# Minibinder edits against a Natrinema glutaminyl transferase

The target is the Natrinema glutaminyl transferase, lysine biosynthesis regulator/ribosomal protein S6 modification enzyme.

Target sequence: MTAPAKPVVGRLETVAVSGTDTTETVIAKADTGADRTTIDETLLERIGSTGAIDDVTVRSGGSAESRDIVAISVDVRSVDRGPRVVLADVDDRQPYTGEVLLGSDLLDGFYVDCELQNTTVNAD

Starting binder: NKDKDKDKDKKDKDKDKREKKYAEIVKILIDFLKKLAKRQKLSEDEVQKMLDDIVDEADKYIKEQDKQ

This is the structural model for those sequences.
């Protein structure tokens, strides 16, 4: 008896991200090297923040950076798994591809195809 | 033996701290889910699935912090 195949997500995905106030559809980047999902701070302001639930300290080069942890809901549009609530850290992602970085916390249960980009949703 | 007893007492205090933090996180996540469910008019099945995911997420989060 074979186990069911895991769904596949692309390196880039269209996601619906919900905060306390509203939902936006944005591009997310899948990163199996990241332990935690990250949300762009400006996107978080637009959808509404829970406020910091916790914070983490990242130390490098004799300095420390504190990053807030918030709750968000993420729904990967290319797969029919529905929305999931995750604890995400907050960072400035404006210089990078994807306003959301999907970490292993959310990617658990998917295969990631590094050549797949689900950045366009067909019109219904 | 005395050193062994001290190590056990410290682990008990750390366990209590983790359990308190877990409970706080779960409460916040459930409050967030309630807001989502009301705004998006989620079905009972959707809410139950998301509750199960919340418990798992909080558990993973606490366990990851213990590895730091």
């Amino acid at each position: 008896m074979t186990a069911p195949a895991k769904p596949v997500v692309g390196r880039l995905e269209t996601v619906a991200v919900s905060g306390t106030d509203t939902t936006e559809t944005v591009i997310a980047k899948a990163d199996t090297g990241a332990d935690r999902t990250t949300i762009d701070e400006t996107l978080l302001e637009r959808i509404g923040s829970t406020g910091a639930i916790d914070d983490v300290t990242v130390r490098s080069g004799g300095s420390a950076e504190s990053r807030d942890i918030v709750a968000i809901s993420v729904d990967v549009r290319s797969v029919d798994r529905g929305p999931r609530v995750v604890l995400a850290d907050v960072d400035d992602r404006q210089p990078y591809t994807g306003e959301v970085l999907l970490g292993s916390d959310l990617l658990d249960g998917f295969y990631v195809d590094c050549e797949l980009q689900n950045t366009t949703v067909n019109a219904d | 033996n005395k050193d062994k007893d001290k190590d056990k007492d410290k682990k008990d205090k750390d366990k209590d701290k983790r359990e308190k933090k877990y409970a706080e996180i779960v409460k916040i996540l459930i409050d967030f889910l309630k807001k989502l469910a009301k705004r998006q008019k989620l079905s009972e099945d959707e809410v139950q699935k998301m509750l199960d995911d919340i418990v798992d997420e909080a558990d993973k989060y606490i366990k990851e912090q213990d590895k730091q």

All structures here are predicted, and binding outcomes are computed from them, not measured.

## Lysine in place of Leu36, leucine in place of Met50

This mutant is predicted to bind more weakly than the starting design, which remains the incumbent. Binder Lys36 hydrogen-bonds to target Ser18, but binder Gln40 loses its own bond there, so the lysine may merely displace a partner. Binder position 50 shifts from target Pro83 to Arg84 and Val85.

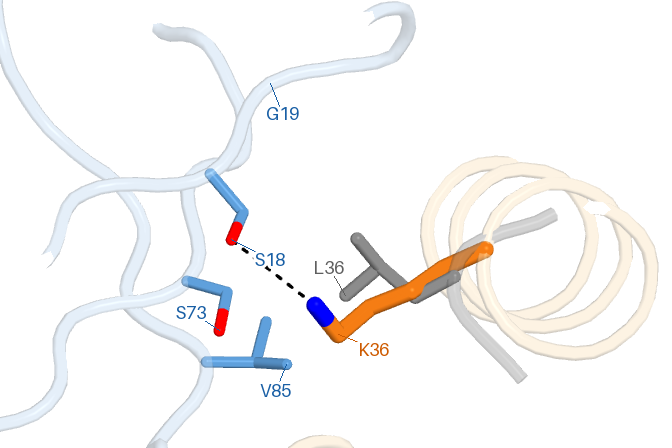
Lysine (orange) in place of Leu36 (gray), with target Ser18 and Ser73 (blue). Dashes in these pictures mark polar contacts in a single prediction; the description keeps to bonds found in a majority of the models.

## Tryptophan in place of Phe32, valine in place of Leu36, proline in place of Glu57, arginine in place of Tyr61

Predicted binding is far weaker. The tryptophan keeps most of the phenylalanine's contacts, but the proline gives up a salt bridge to target Arg84 and a hydrogen bond to the Leu87 backbone, and may distort the second helix. The arginine retains almost none of the tyrosine's packing.

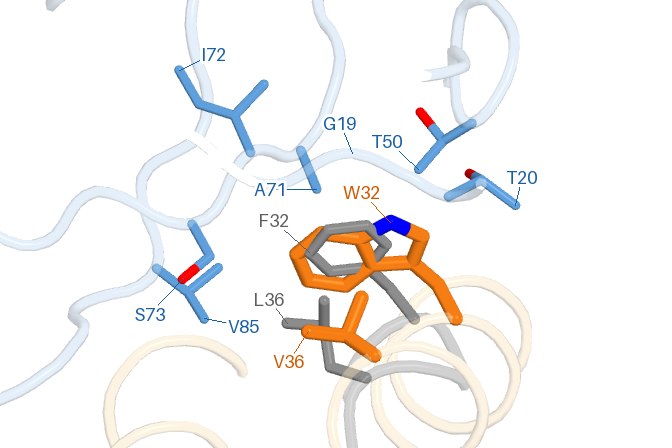
Tryptophan in place of Phe32 and valine in place of Leu36, with target Thr20 and Val85.

## Aspartate in place of Ala23, asparagine in place of Met50

These edits are expected to enhance affinity, and both enter the incumbent. Where methionine rested against target Pro83, asparagine hydrogen-bonds to the backbone of Pro83 and Val85. An amide suits an exposed strand edge and probably explains the gain, since binder Asp23 makes no lasting contact.

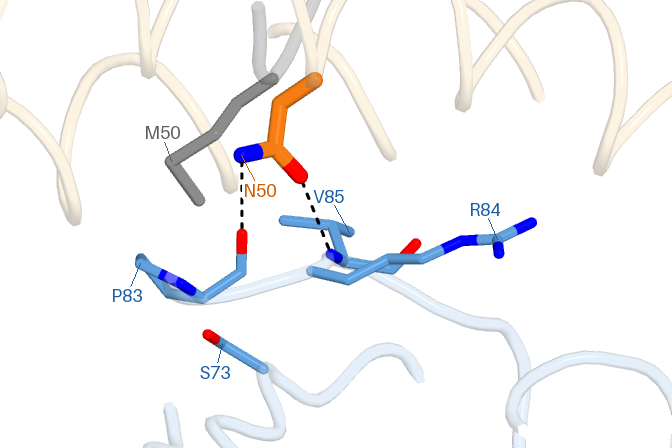
Asparagine in place of Met50, with target Pro83 and Val85.

## Serine in place of Phe32, valine in place of Asn50, serine in place of Asp53, glycine in place of Glu64

The combination is predicted to be very harmful, and the binder cannot be placed reliably. Likely causes include losing the asparagine's backbone bonds and the ring that lay among target Thr20, Thr50, Ala71 and Val85.

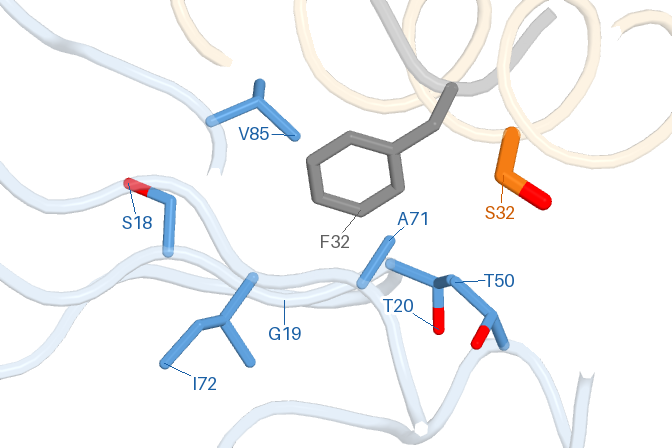
Serine in place of Phe32, with target Thr20, Ala71 and Val85.

## Leucine in place of Ile25, methionine in place of Tyr61

A large drop in affinity is predicted. Methionine lacks the tyrosine's hydrogen bond to target Asp54 and its reach to Arg36 and Val56, suggesting that a flexible chain replaces the ring poorly. Binder position 25 moves from target Leu87 to Ile53, and binder Glu57 loses its backbone bond.

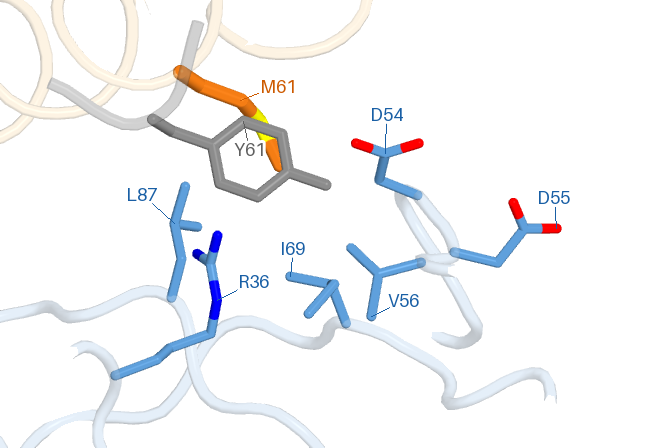
Methionine in place of Tyr61, with target Arg36, Asp54 and Val56.

## Leucine in place of Gln40, leucine in place of Tyr61

The pair is expected to reduce affinity. Binder Leu40 trades hydrogen bonds with target Ser18 and Thr23 for contact with Pro83, while binder Leu61 covers less of the target than the ring did. Either could be responsible.

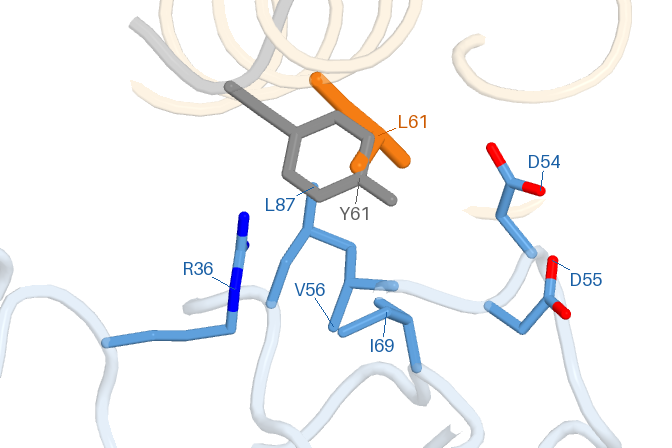
Leucine in place of Tyr61, with target Asp54 and Leu87.

## Tryptophan in place of Leu29, isoleucine in place of Gln68

Predicted binding is weaker. The tryptophan reaches target Val86 as well as Leu87, but its bulk may crowd its neighbours: binder Ile25 leaves target Leu87, and binder Glu57 loses its backbone bond there. Binder position 68 stays off the interface.

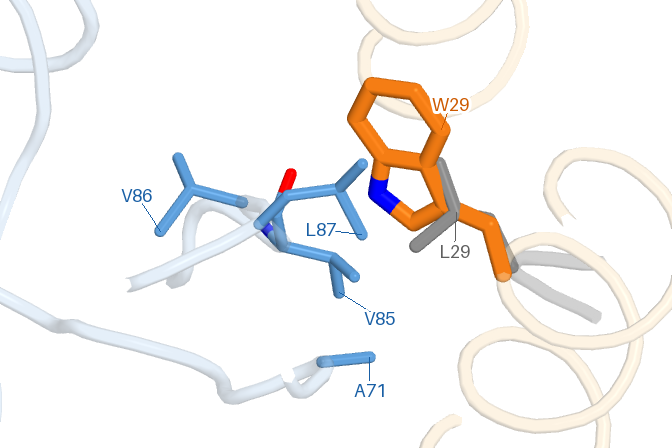
Tryptophan in place of Leu29, with target Val86 and Leu87.

## Glutamate in place of Leu36, tyrosine in place of Arg39, glutamate in place of Lys49, tryptophan in place of Tyr61

This mutant is predicted to bind much more weakly. Tryptophan preserves the contacts at binder position 61, so the cost may lie elsewhere. The arginine's bonds to the backbone of target Gly19 and Thr20 vanish, and a charge replaces leucine against target Ser73.

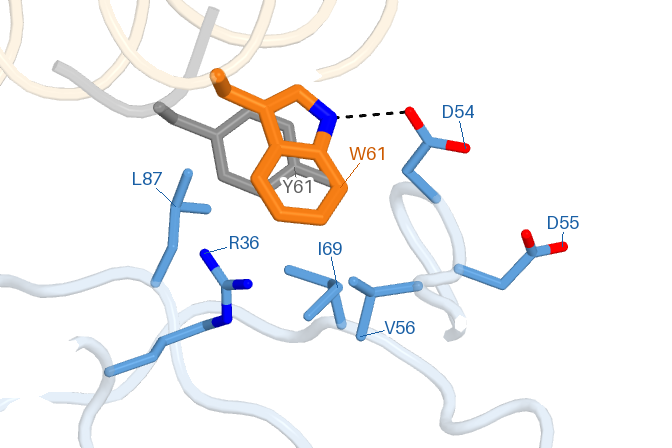
Tryptophan in place of Tyr61, with target Asp54 and Ile69.

## Glycine in place of Lys35, isoleucine in place of Leu36, lysine in place of Asp56, glutamine in place of Glu57

Tighter binding is predicted, and this mutant becomes the incumbent. Binder Gln57 keeps the backbone bond to target Leu87, adds one to Val85 and removes a negative charge near Asp105. It is the plausible contributor, though never tested alone. The isoleucine still touches target Ser73, while the glycine and lysine make no stable contact.

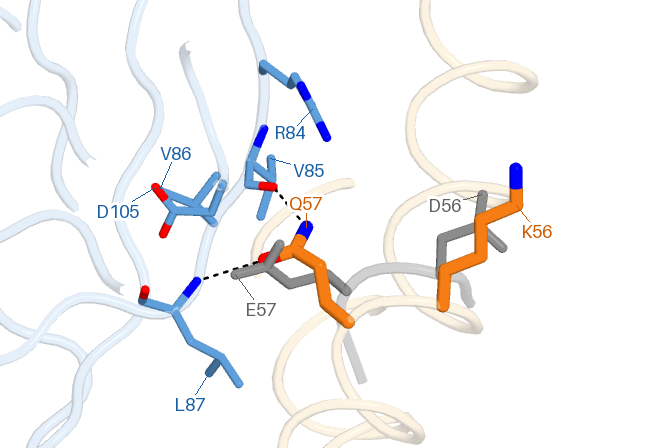
Glutamine in place of Glu57 and lysine in place of Asp56, with target Val85, Leu87 and Asp105.

## Arginine in place of Ile28, lysine in place of Phe32, glutamine in place of Ile36, isoleucine in place of Lys60

Predicted binding is far weaker, and no dependable bound arrangement emerges. The first helix's hydrophobic face, which met target Ile53, Ala71 and Val85, turns charged and polar, presumably making it costly to bury.

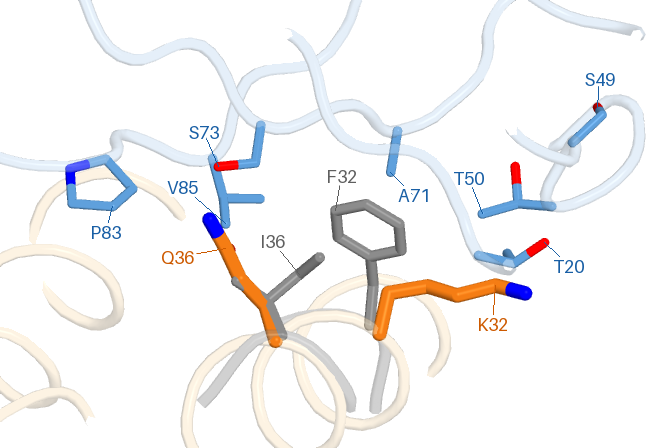
Lysine in place of Phe32 and glutamine in place of Ile36, laid onto the incumbent's pose, with target Ala71 and Ser73.

## Leucine in place of Ile28, leucine in place of Lys49

These edits are predicted to be harmful. Binder Leu28 keeps target Ile53 and adds Thr50, and binder Leu49 newly meets target Arg84. The contacts do not explain the decline.

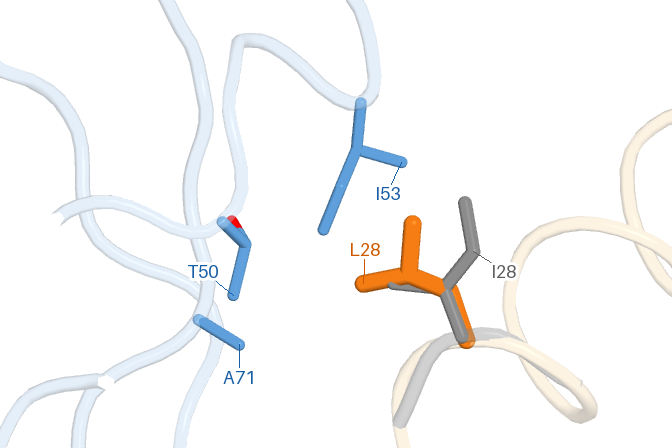
Leucine in place of Ile28, with target Thr50 and Ile53.

## Glutamine in place of Glu46, isoleucine in place of Asp66

Expected affinity is about the same, so the incumbent stays. Binder position 46 only grazes target Gly82 and Pro83 with either side chain, and binder position 66 remains outside the interface.

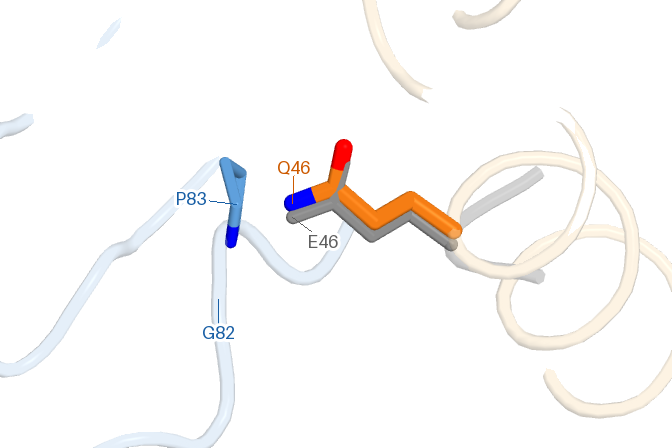
Glutamine in place of Glu46, with target Gly82 and Pro83.

## Asparagine in place of Ile25, tyrosine in place of Ile28, asparagine in place of Leu33, threonine in place of Leu42

This set is expected to reduce affinity sharply. The tyrosine gains backbone bonds to target Gly51 and Ala71, but the leucines' packing against target Val85 and Pro83 largely disappears, and binder Asn50 loses its bonds. Those leucines may help seat the binder against the strand.

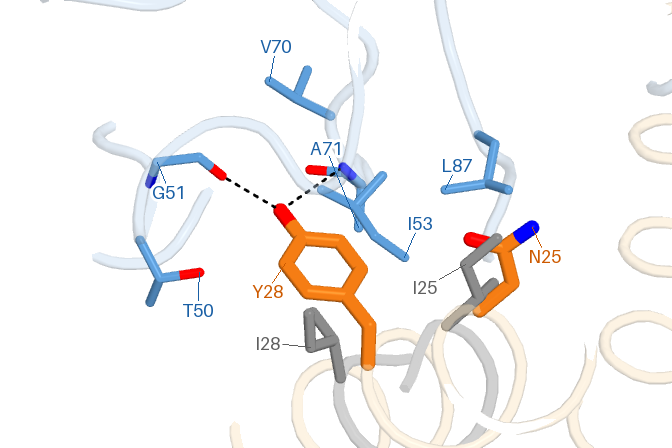
Tyrosine in place of Ile28 and asparagine in place of Ile25, with target Ile53 and Ala71.

## Lysine in place of Asp5, phenylalanine in place of Tyr22, glycine in place of Lys34, phenylalanine in place of Tyr61

The edits are predicted to be harmless but are not kept. Binder Phe61 loses the hydrogen bond to target Asp54 yet retains most packing, suggesting that the ring matters more than the hydroxyl. The other edited positions do not engage the target.

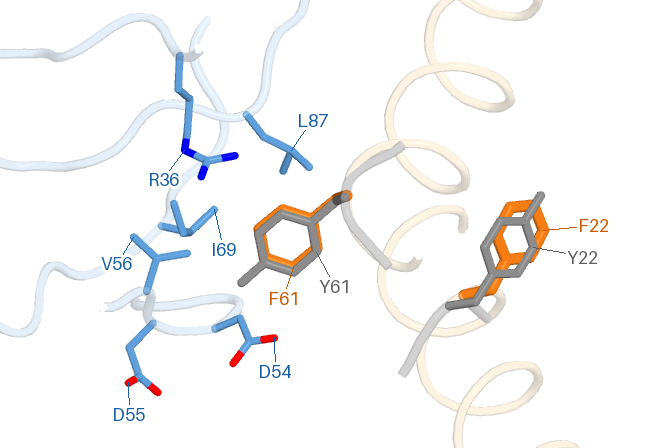
Phenylalanine in place of both Tyr61 and Tyr22, with target Asp54 and Val56.

## Serine in place of Asp31, serine in place of Asp53

Predicted binding hardly changes, and the incumbent stands. Binder Ser53 replaces a salt bridge to target Arg84 with a hydrogen bond, apparently an adequate substitute. Binder position 31 has no regular target partner.

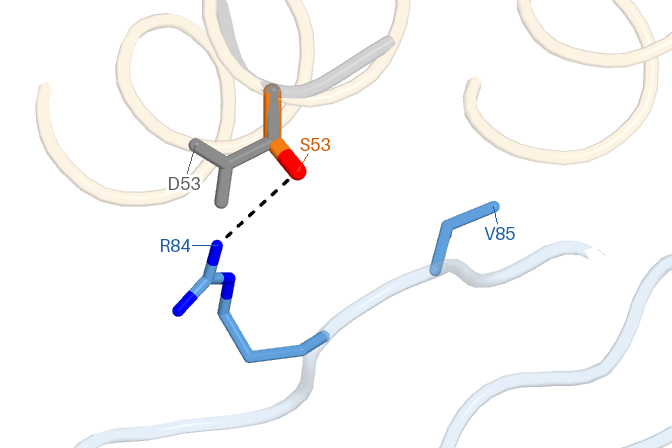
Serine in place of Asp53, with target Arg84.

## Glutamine in place of Glu46, phenylalanine in place of Tyr61

This mutant is predicted to bind about as tightly as the incumbent and is not adopted. The glutamine stays peripheral, and the ring still lies against target Asp54, Ile69 and Leu87, which seems sufficient.

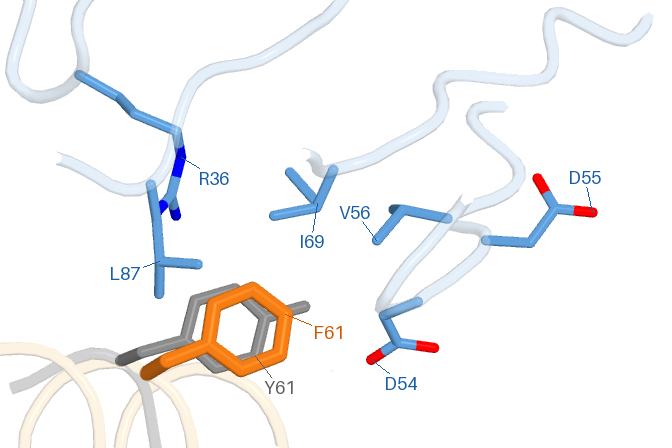
Phenylalanine in place of Tyr61, with target Ile69 and Leu87.

## Tyrosine in place of Lys21, histidine in place of Arg39, asparagine in place of Tyr61, phenylalanine in place of Gln65

Weaker binding is predicted. The binder loses the lysine's salt bridge to target Asp54, the arginine's hold on the target's Gly19 loop and the packing of its own Tyr61. New hydrogen bonds to target Asp55 and Arg36 apparently fail to compensate.

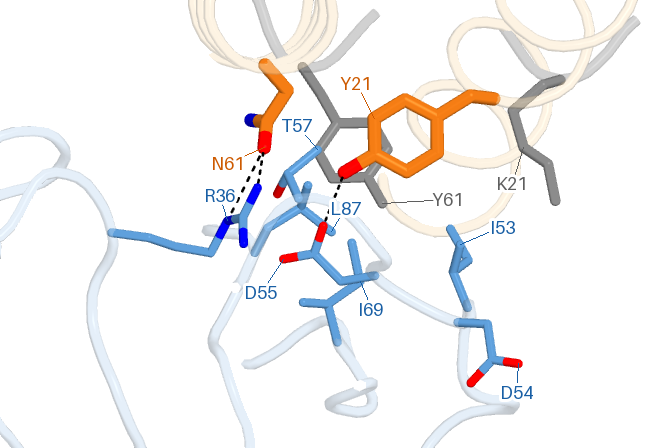
Asparagine in place of Tyr61 and tyrosine in place of Lys21, with target Arg36 and Asp54.

## Glutamate in place of Lys49, phenylalanine in place of Tyr61

The predicted effect is neutral, and neither edit is kept. Phenylalanine covers the same target residues as tyrosine, without the hydrogen bond. The glutamate only brushes target Arg81 and Arg84, perhaps too lightly for charge reversal to matter.

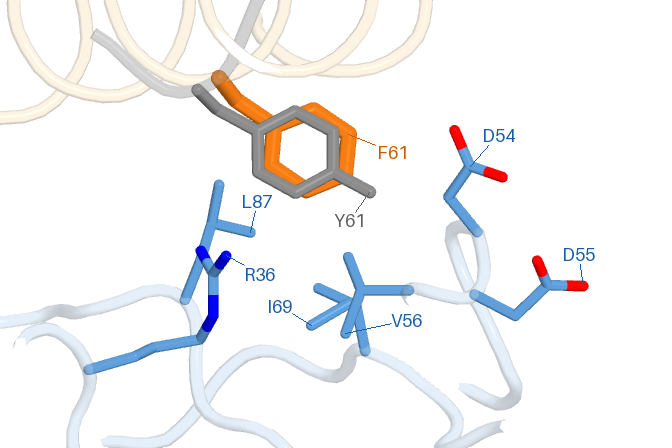
Phenylalanine in place of Tyr61, with target Arg36 and Asp54.

## The overall best design and what the predictions favor

The best design carries Asp23, Gly35, Ile36, Asn50, Lys56 and Gln57, and is predicted to bind more tightly than the start.

Final binder: NKDKDKDKDKKDKDKDKREKKYDEIVKILIDFLKGIAKRQKLSEDEVQKNLDDIVKQADKYIKEQDKQ

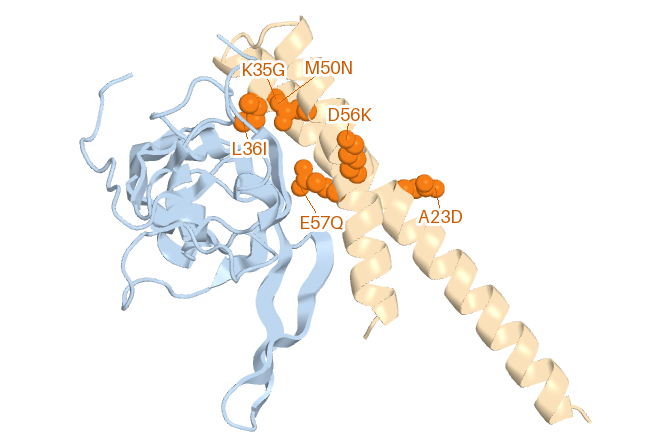
The final complex, with the target pale blue, the binder pale orange and changed side chains as orange spheres.

The predictions favor neutral amides at binder positions 50 and 57, bonding to the backbone of target Pro83, Val85 and Leu87. They also favor a hydrophobic binder face centred on Phe32 and supported by Ile25, Ile28, Leu29, Leu33, Ile36 and Leu42. Binder position 61 suits tyrosine or phenylalanine, while binder Arg39 and Gln40 supply hydrogen bonds around the target's Gly19 loop. Binder position 53 tolerates serine as well as aspartate.

Every mutant combines edits, so the cautions are inferences. The predictions disfavor polar or charged residues on the binder's hydrophobic face, extra bulk at 29, proline at 57, a non-aromatic residue at 61, and giving up the hydrogen bonds at 39 and 40.